The target is the P27 family phage terminase small subunit from Bradyrhizobium.

Target sequence: MTTQTYKPPKHLSKDAAAFFSGAVAEYEFEPHHIILLTKACEAYDRAEDARKVIAKEGMTYQDRFGSPRAHPAVGIERDSRIGMARLFRELGLDIGEAASGRPPALPANRR

Starting minibinder: SSREEFRFILSEFLRNMDETTAEYDKALDALDRGGDDDDSSESSSDIADALTEYFEMAPELIKVMIKKLRALRKRSQ

Predicted structure:
């Protein structure tokens, strides 16, 4: 029985909250891991918000010299997606059972 | 185990996002460079269409991941 009842923060989108809930159902997180998980879910939501802006406004605008440039939200979307992936990897959620399924070494606290 | 399946679902999602990101970044760089290439006959609208296609794929990858996670959670209850 898990003893932690972390609920997804209310500011997360429905999809981000679903991922958050799935992760906490499968892992027991310490509070600092929950901070990283929340930041990853927020990065997902920022990427989705930027994607919707781009879908509505287009991938490009013309700068003051008439040259096409990427919409500012494109950088936000890309950086948020990359940040989300980094946070997931920092949490180790995408690593196979090797990270959590290795034969456990004895704890170093056997004094 | 459900934890192993959760990890696999996330790994598949991140791999697909990495592939989509690589194509997206390549196309975005070509678009920015195309603005500086005066004699390019390659249409910037073709590059923009490709960017739009890659960009729309990311929400579908996420929805697939979320659907799989919800199904996993039901089986684990």
């Amino acid at each position: 029985m898990t003893t932690q009842t972390y609920k997804p923060p209310k500011h997360l989108s429905k999809d981000a909250a679903a991922f958050f809930s799935g992760a906490v159902a499968e892992y027991e997180f310490e509070p600092h891991h929950i901070i990283l998980l929340t930041k990853a879910c927020e990065a997902y939501d920022r990427a989705e918000d930027a994607r919707k802006v781009i879908a509505k406004e287009g991938m490009t605008y013309q700068d003051r010299f008439g040259s096409p440039r990427a919409h500012p939200a494109v950088g936000i979307e890309r950086d948020s997606r990359i940040g989300m992936a980094r946070l997931f990897r920092e949490l180790g959620l995408d690593i196979g059972e090797a990270a959590s399924g290795r034969p456990p070494a004895l704890p170093a606290n056997r004094r | 185990s459900s934890r192993e399946e959760f990890r696999f679902i996330l790994s598949e999602f991140l791999r697909n996002m990495d592939e989509t990101t690589a194509e997206y970044d390549k196309a975005l760089d070509a678009l920015d460079r195309g603005g500086d290439d005066d004699d390019s006959s390659e249409s910037s609208s073709d590059i923009a269409d490709a960017l739009t296609e890659y960009f729309e794929m990311a929400p579908e990858l996420i929805k697939v991941m979320i659907k799989k996670l919800r199904a996993l959670r039901k089986r684990s209850q």

All structures and changes in binding described here come from prediction, not from measurement.

## Round 1: G35→R

Binder G35, in helix 1, has no steady contact with the target. Replacing it with arginine is expected to leave affinity about the same. R35 reaches target S67, but this peripheral contact apparently adds little, and the replacement is not kept.

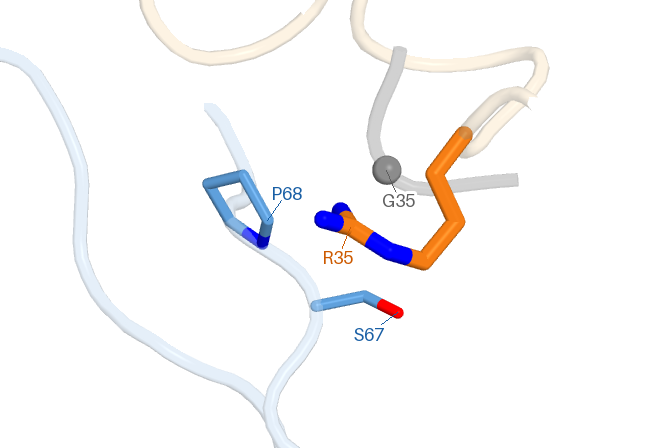
G35→R near target S67 and P68, with the old side chain in gray, the new one in orange and target residues in blue. Each close-up shows one of several predicted models, with close polar atoms joined by dashes; only those that persist from model to model count as bonds in the text.

## Round 2: F13→Y

Binder F13, in helix 1, rests against target M84. The calculation has no preference between tyrosine and the original. Y13 keeps that contact and gains no hydrogen bond to the target, suggesting that the ring does the work. The parent sequence stays.

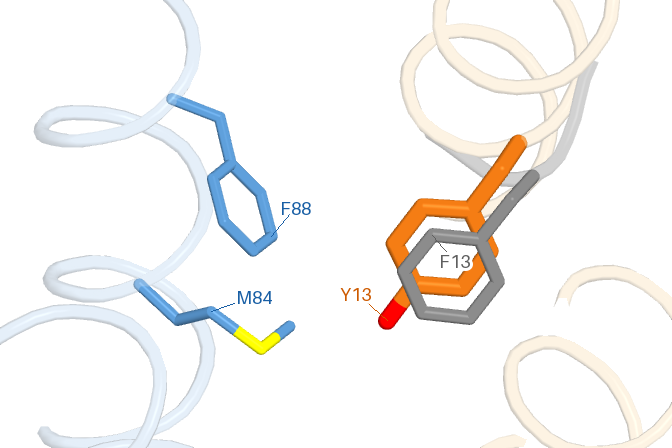
F13→Y beside target M84 and F88.

## Round 3: L51→W

In helix 2, binder L51 lies against target M59. Tryptophan here is expected to enhance affinity and enters the parent sequence. W51 still meets M59, and its broad ring probably covers the flexible methionine better. Elsewhere, binder D25 and D29 gain salt bridges to target R81 and R78, respectively, and binder R7 gains a hydrogen bond to the target G92 backbone, so the benefit may be partly indirect.

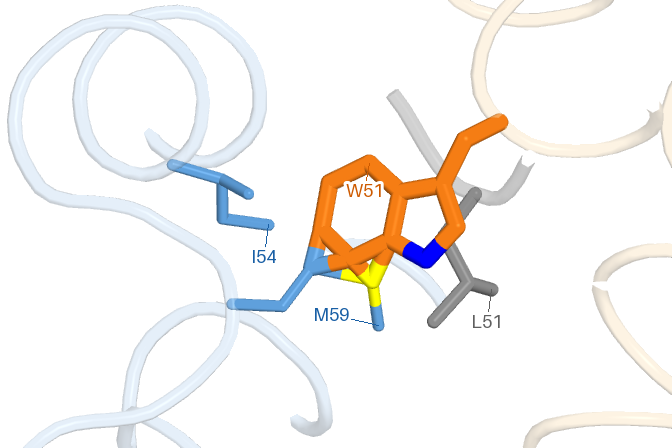
L51→W beside target I54 and M59.

## Round 4: R7→Q/A58→P

Binder R7, in helix 1, bonds to the target G92 backbone and touches L93 and P104, while binder A58, in helix 2, meets target R51. The pair is strongly disfavored by the calculation and is dropped. No reliable binding arrangement emerges. A second proline beside binder P59 could distort the helix, but the glutamine may also be responsible.

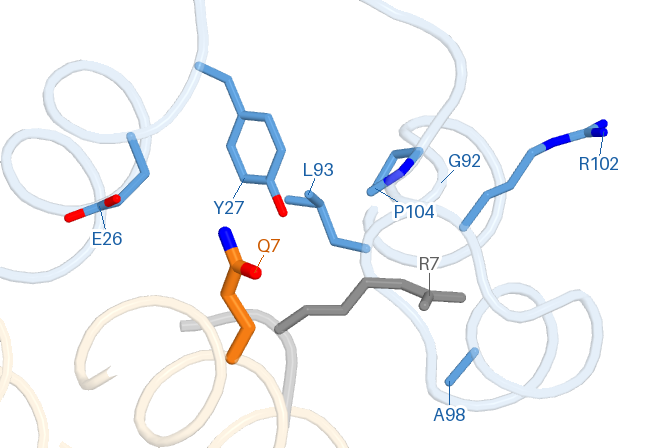
R7→Q, with the variant laid onto the earlier pose, near target Y27, G92, L93 and P104.

## Round 5: R7→K

Lysine alone now replaces binder R7, the partner of target G92, L93 and P104. Predicted affinity is essentially unchanged, as is the parent sequence. K7 keeps the G92 hydrogen bond and lies along target Y27, L93, D94 and I95. Another long, positive side chain seems to serve equally well against this loop.

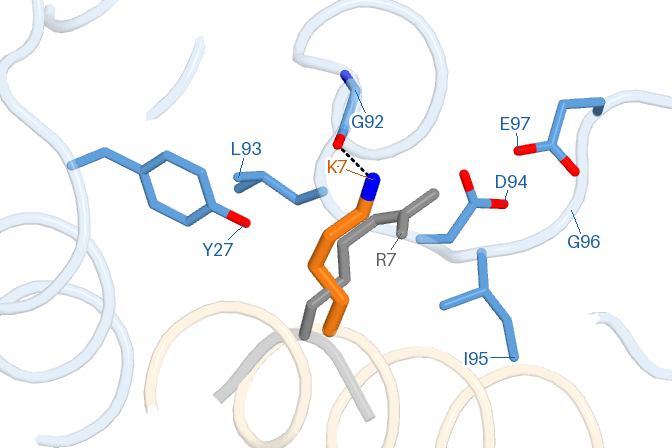
R7→K among target Y27 and G92 to E97.

## Round 6: R7→L/L10→I

Along with binder R7 at the target's G92 loop, this round changes binder L10, which nestles against target F19, F88 and L93 from helix 1. The calculation rates the pair about level with the parent sequence, which stays. L7 loses the hydrogen bond but touches target L93 and A98, while I10 retains only F19. Neither the charge nor the bond at position 7 appears essential, though the two replacements could offset each other.

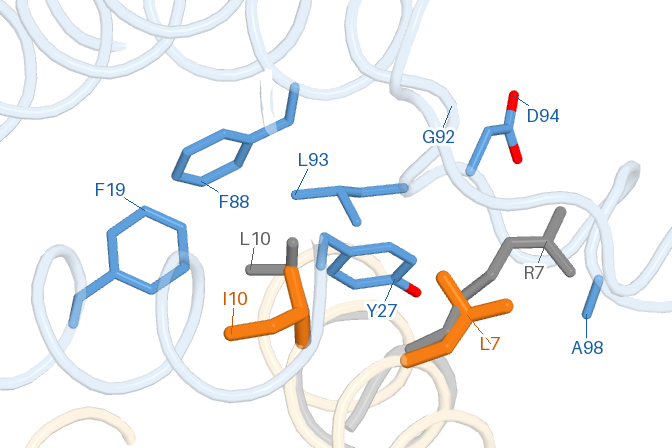
R7→L/L10→I near target F19, F88, L93 and A98.

## Round 7: P59→S

Binder P59, in helix 2, sits against target R51. Serine is expected to reduce affinity and is not adopted. S59 forms a hydrogen bond to R51, but the bond from binder R7 to target G92 and the salt bridge from binder D25 to target R81 disappear. The compact, rigid proline may help position the binder as a whole.

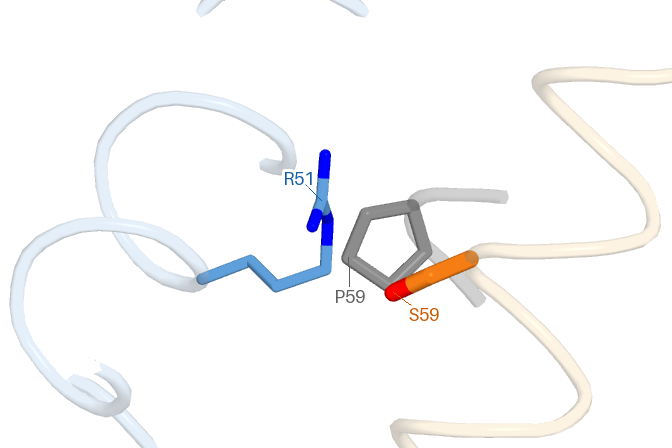
P59→S beside target R51, with the old binder laid onto the new pose.

## Round 8: S76→R

Near the end of helix 2, binder S76 only grazes target E26. The calculation disfavors arginine here, so serine stays. Although a salt bridge to E26 might seem possible, the variant cannot be placed with confidence, and the contacts do not explain the loss.

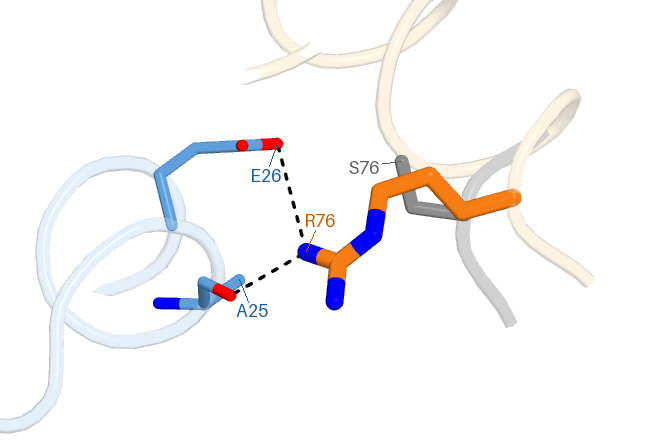
S76→R near target A25 and E26.

## Round 9: R70→W

Binder R70, in helix 2, makes marginal contact with target K14 and D15. Tryptophan is expected to reduce affinity sharply and is discarded. The predicted complex is too uncertain to interpret, but a bulky ring may suit this charged edge poorly compared with a flexible arginine.

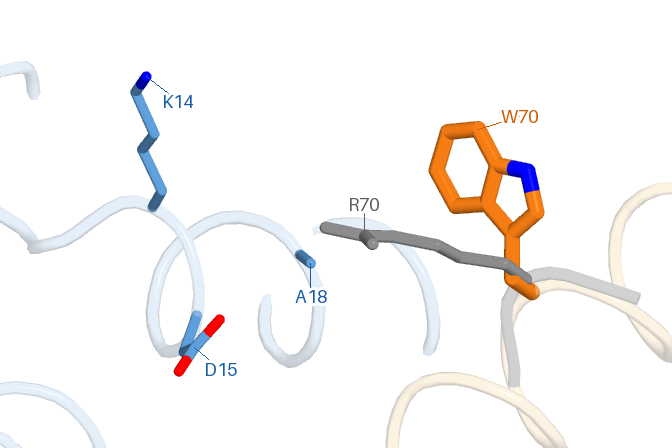
R70→W near target K14, D15 and A18.

## Round 10: M17→W/I66→Y

Binder M17, in helix 1, touches target R81, and binder I66, in helix 2, touches target D15. This aromatic pair is disfavored by the calculation and is not kept. W17 contacts target R81 and M84, and Y66 moves to target A18. The binder shifts, and its R3 loses the hydrogen bonds to target E26. Added bulk probably displaces the helices, though either ring could be the cause.

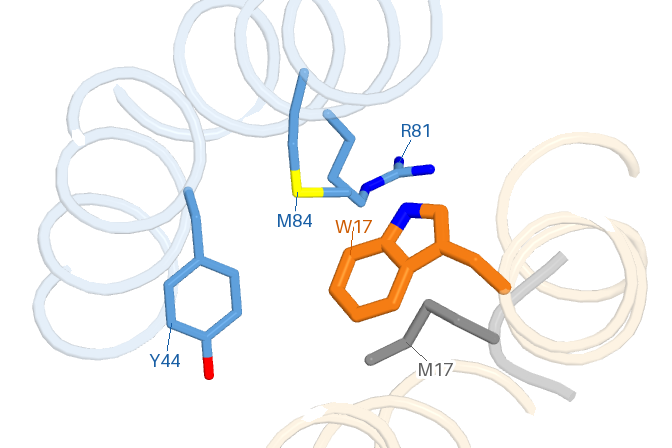
M17→W beside target Y44, R81 and M84.

## Round 11: Y24→R/R73→T

Binder Y24, in helix 1, leans on target M59, and binder R73, in helix 2, on target S21. A large drop in affinity is expected, leaving the parent sequence in place. The model settles on no convincing complex. Arginine would put a charge against methionine and near target R81, a plausible penalty that cannot be separated from the threonine's effect.

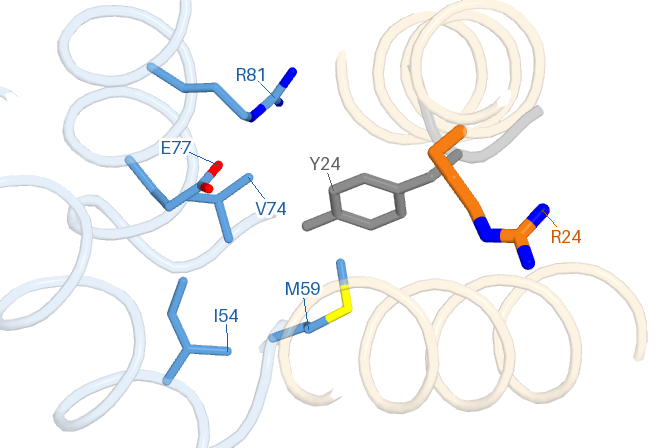
Y24→R near target M59, V74, E77 and R81.

## Round 12: I66→L

Binder I66, next to target D15, now changes on its own. Leucine is favored by the calculation and joins the parent sequence. L66 keeps the D15 contact, while binder W51 adds target R51 and A55, and binder I47 reaches target M59. Leucine suits helices better than the β-branched isoleucine and may let helix 2 settle more comfortably, though the local contacts alone do not explain the gain.

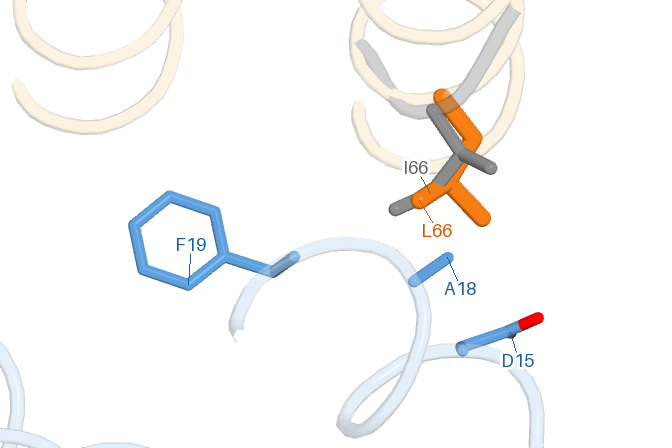
I66→L beside target D15, A18 and F19.

## Round 13: L10→M

Methionine replaces binder L10 in the hydrophobic patch of target F19, F88 and L93. It is expected to reduce affinity, so leucine stays. M10 reaches the same residues, but binder F6 loses target F19 and binder R7 loses target I95. A branched side chain may fit here better than a longer, more flexible one, consistent with the tolerance of isoleucine in round 6.

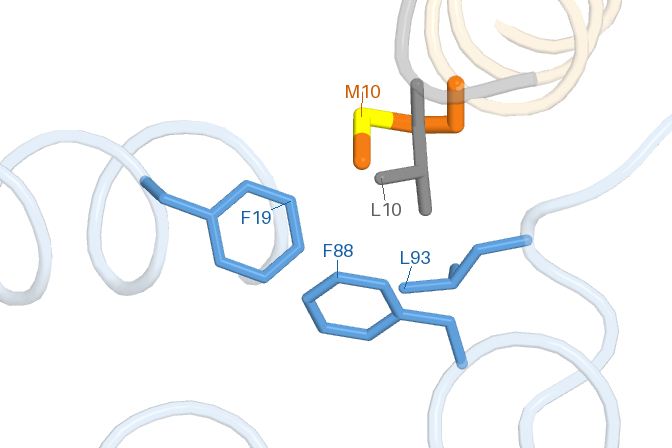
L10→M against target F19, F88 and L93.

## Round 14: T21→Q

Binder T21, in helix 1, both touches and hydrogen-bonds to target R81. The calculation strongly disfavors glutamine, which is rejected. No dependable docking arrangement remains. Glutamine can also form hydrogen bonds, so the likely problem is its length at a spot where the two proteins sit close together.

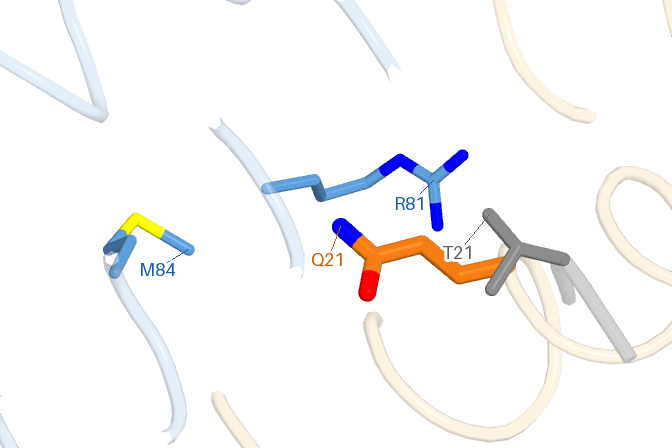
T21→Q beside target R81 and M84.

## Round 15: P59→Y

Tyrosine takes the place of binder P59 against target R51. Affinity is expected to fall steeply, and proline is retained. The binder's position becomes uncertain. Together with the serine result, this suggests that proline's shape or backbone constraint matters, and that a large ring adds crowding.

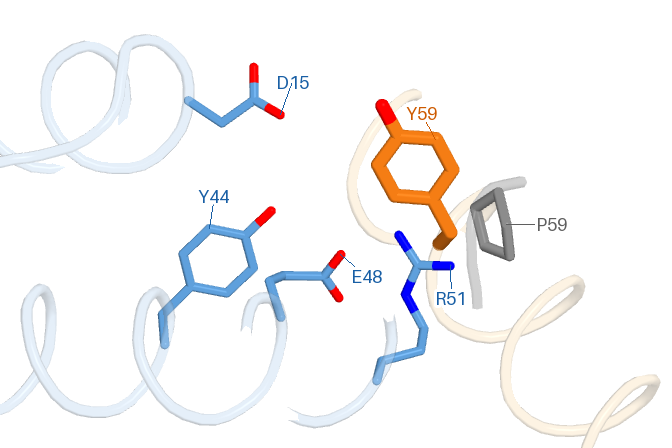
P59→Y near target D15, Y44, E48 and R51.

## Round 16: R3→L/A48→L

At the start of helix 1, binder R3 hydrogen-bonds with target E26 and rests on Y27, whereas binder A48, in helix 2, has no lasting target contact. The two leucines are heavily disfavored by the calculation and are not carried forward. No trustworthy complex is predicted. Losing a polar anchor could explain this, as could crowding within the binder at position 48.

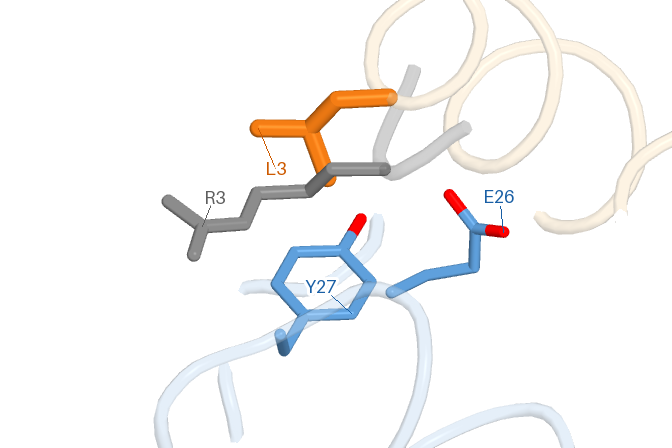
R3→L near target E26 and Y27.

## Round 17: F55→Y/R73→H

Both positions lie in helix 2, where binder F55 contacts target A55 and binder R73 just brushes target S21 and G22. The pair is expected to enhance affinity greatly and becomes part of the parent sequence. Y55 keeps A55, lies against target R51 and hydrogen-bonds to it through the binder backbone. H73 only skims target A25 and E26, while binder F13 gains target Y44 and M84. The new contacts hint at a snugger fit around Y55, but neither replacement is tested alone.

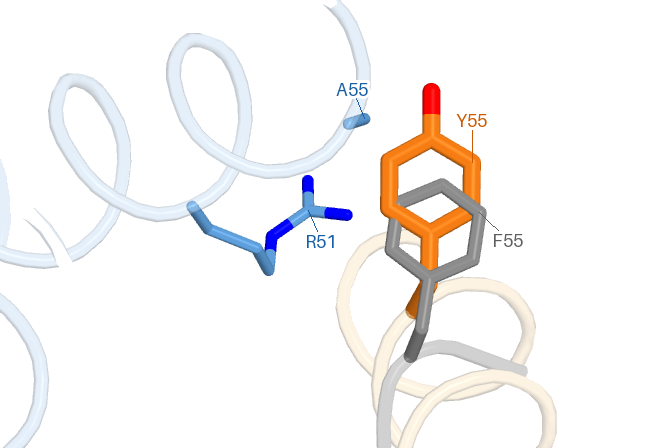
F55→Y beside target R51 and A55.

## Round 18: S11→A/Y24→E

In helix 1, binder S11 has no steady target partner, while binder Y24 lies on target M59. The calculation strongly disfavors the pair, and it is dropped. The variant finds no well-defined position on the target. Both charges tried at position 24 accompany large losses, which suggests that the aromatic ring matters, although each came with a second replacement.

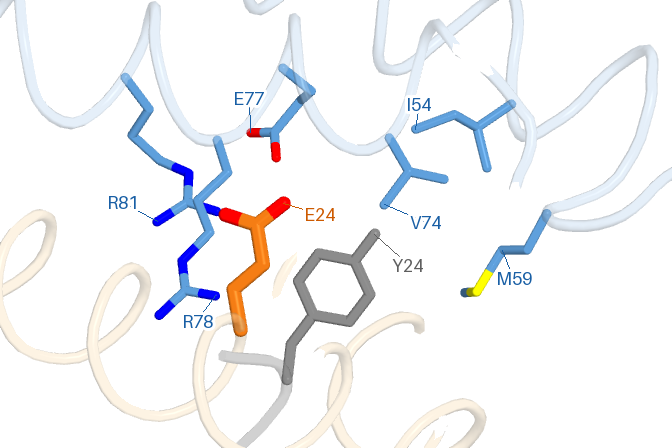
Y24→E, with the variant laid onto the earlier pose, near target M59, V74, R78 and R81.

## Round 19: R7→Q/L28→H

Binder R7 bonds to the target G92 backbone and touches I95, and binder L28, farther along helix 1, meets target V74. These replacements are expected to reduce affinity markedly and are not kept. Q7 preserves the G92 bond and adds one to target Y27, and H28 touches target V74 and R78. However, binder F13 loses target Y44 and M84, and binder M17 loses target R81. A polar histidine may suit valine poorly and loosen the central packing, but glutamine, also present in round 4, remains a suspect.

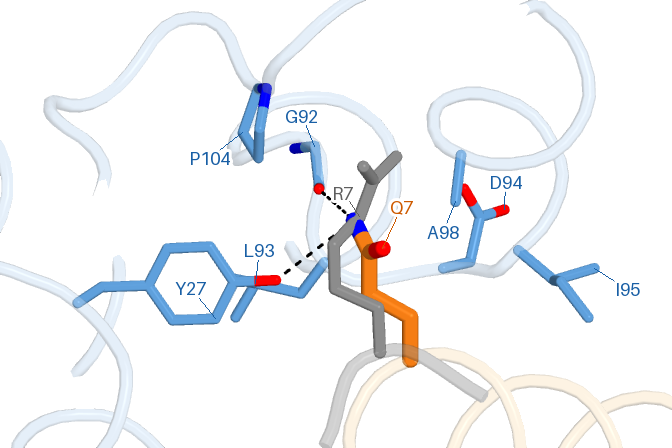
R7→Q near target Y27, G92, L93 and I95.

## The resulting design

The best design comes from round 17 and carries L51→W/F55→Y/I66→L/R73→H. The calculation strongly favors it over the start and models its interface with confidence.

Final sequence: SSREEFRFILSEFLRNMDETTAEYDKALDALDRGGDDDDSSESSSDIADAWTEYYEMAPELIKVMLKKLRALHKRSQ

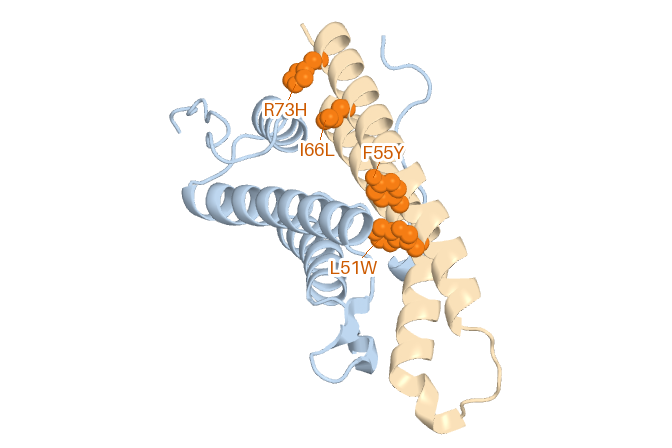
The final complex, with the target in pale blue, the binder in pale orange and side chains that differ from the start as orange spheres.

The predictions favor hydrophobic binder residues F6, L10, F13, L14, M65, L66 and L69 across the target surface formed by F19, M84, A85 and F88, with leucine preferred over methionine at position 10 and over isoleucine at 66. Around target R51, A55 and M59, they favor the aromatic binder residues Y24, W51 and Y55, with proline at 59. Target R78 and R81 pair with a short polar residue and acids, namely binder T21, D25 and D29, while binder Y54 hydrogen-bonds to target E77.

Binder positions 13 and 35 tolerate the replacements tried, and position 7 accepts lysine. The predictions argue against lengthening binder T21, replacing P59, or introducing W70 or R76 at the edge. Less certainly, because the evidence comes from pairs, they also argue against a charge at 24, histidine at 28, glutamine at 7, proline at 58, leucines at 3 and 48, and large rings at 17 and 66.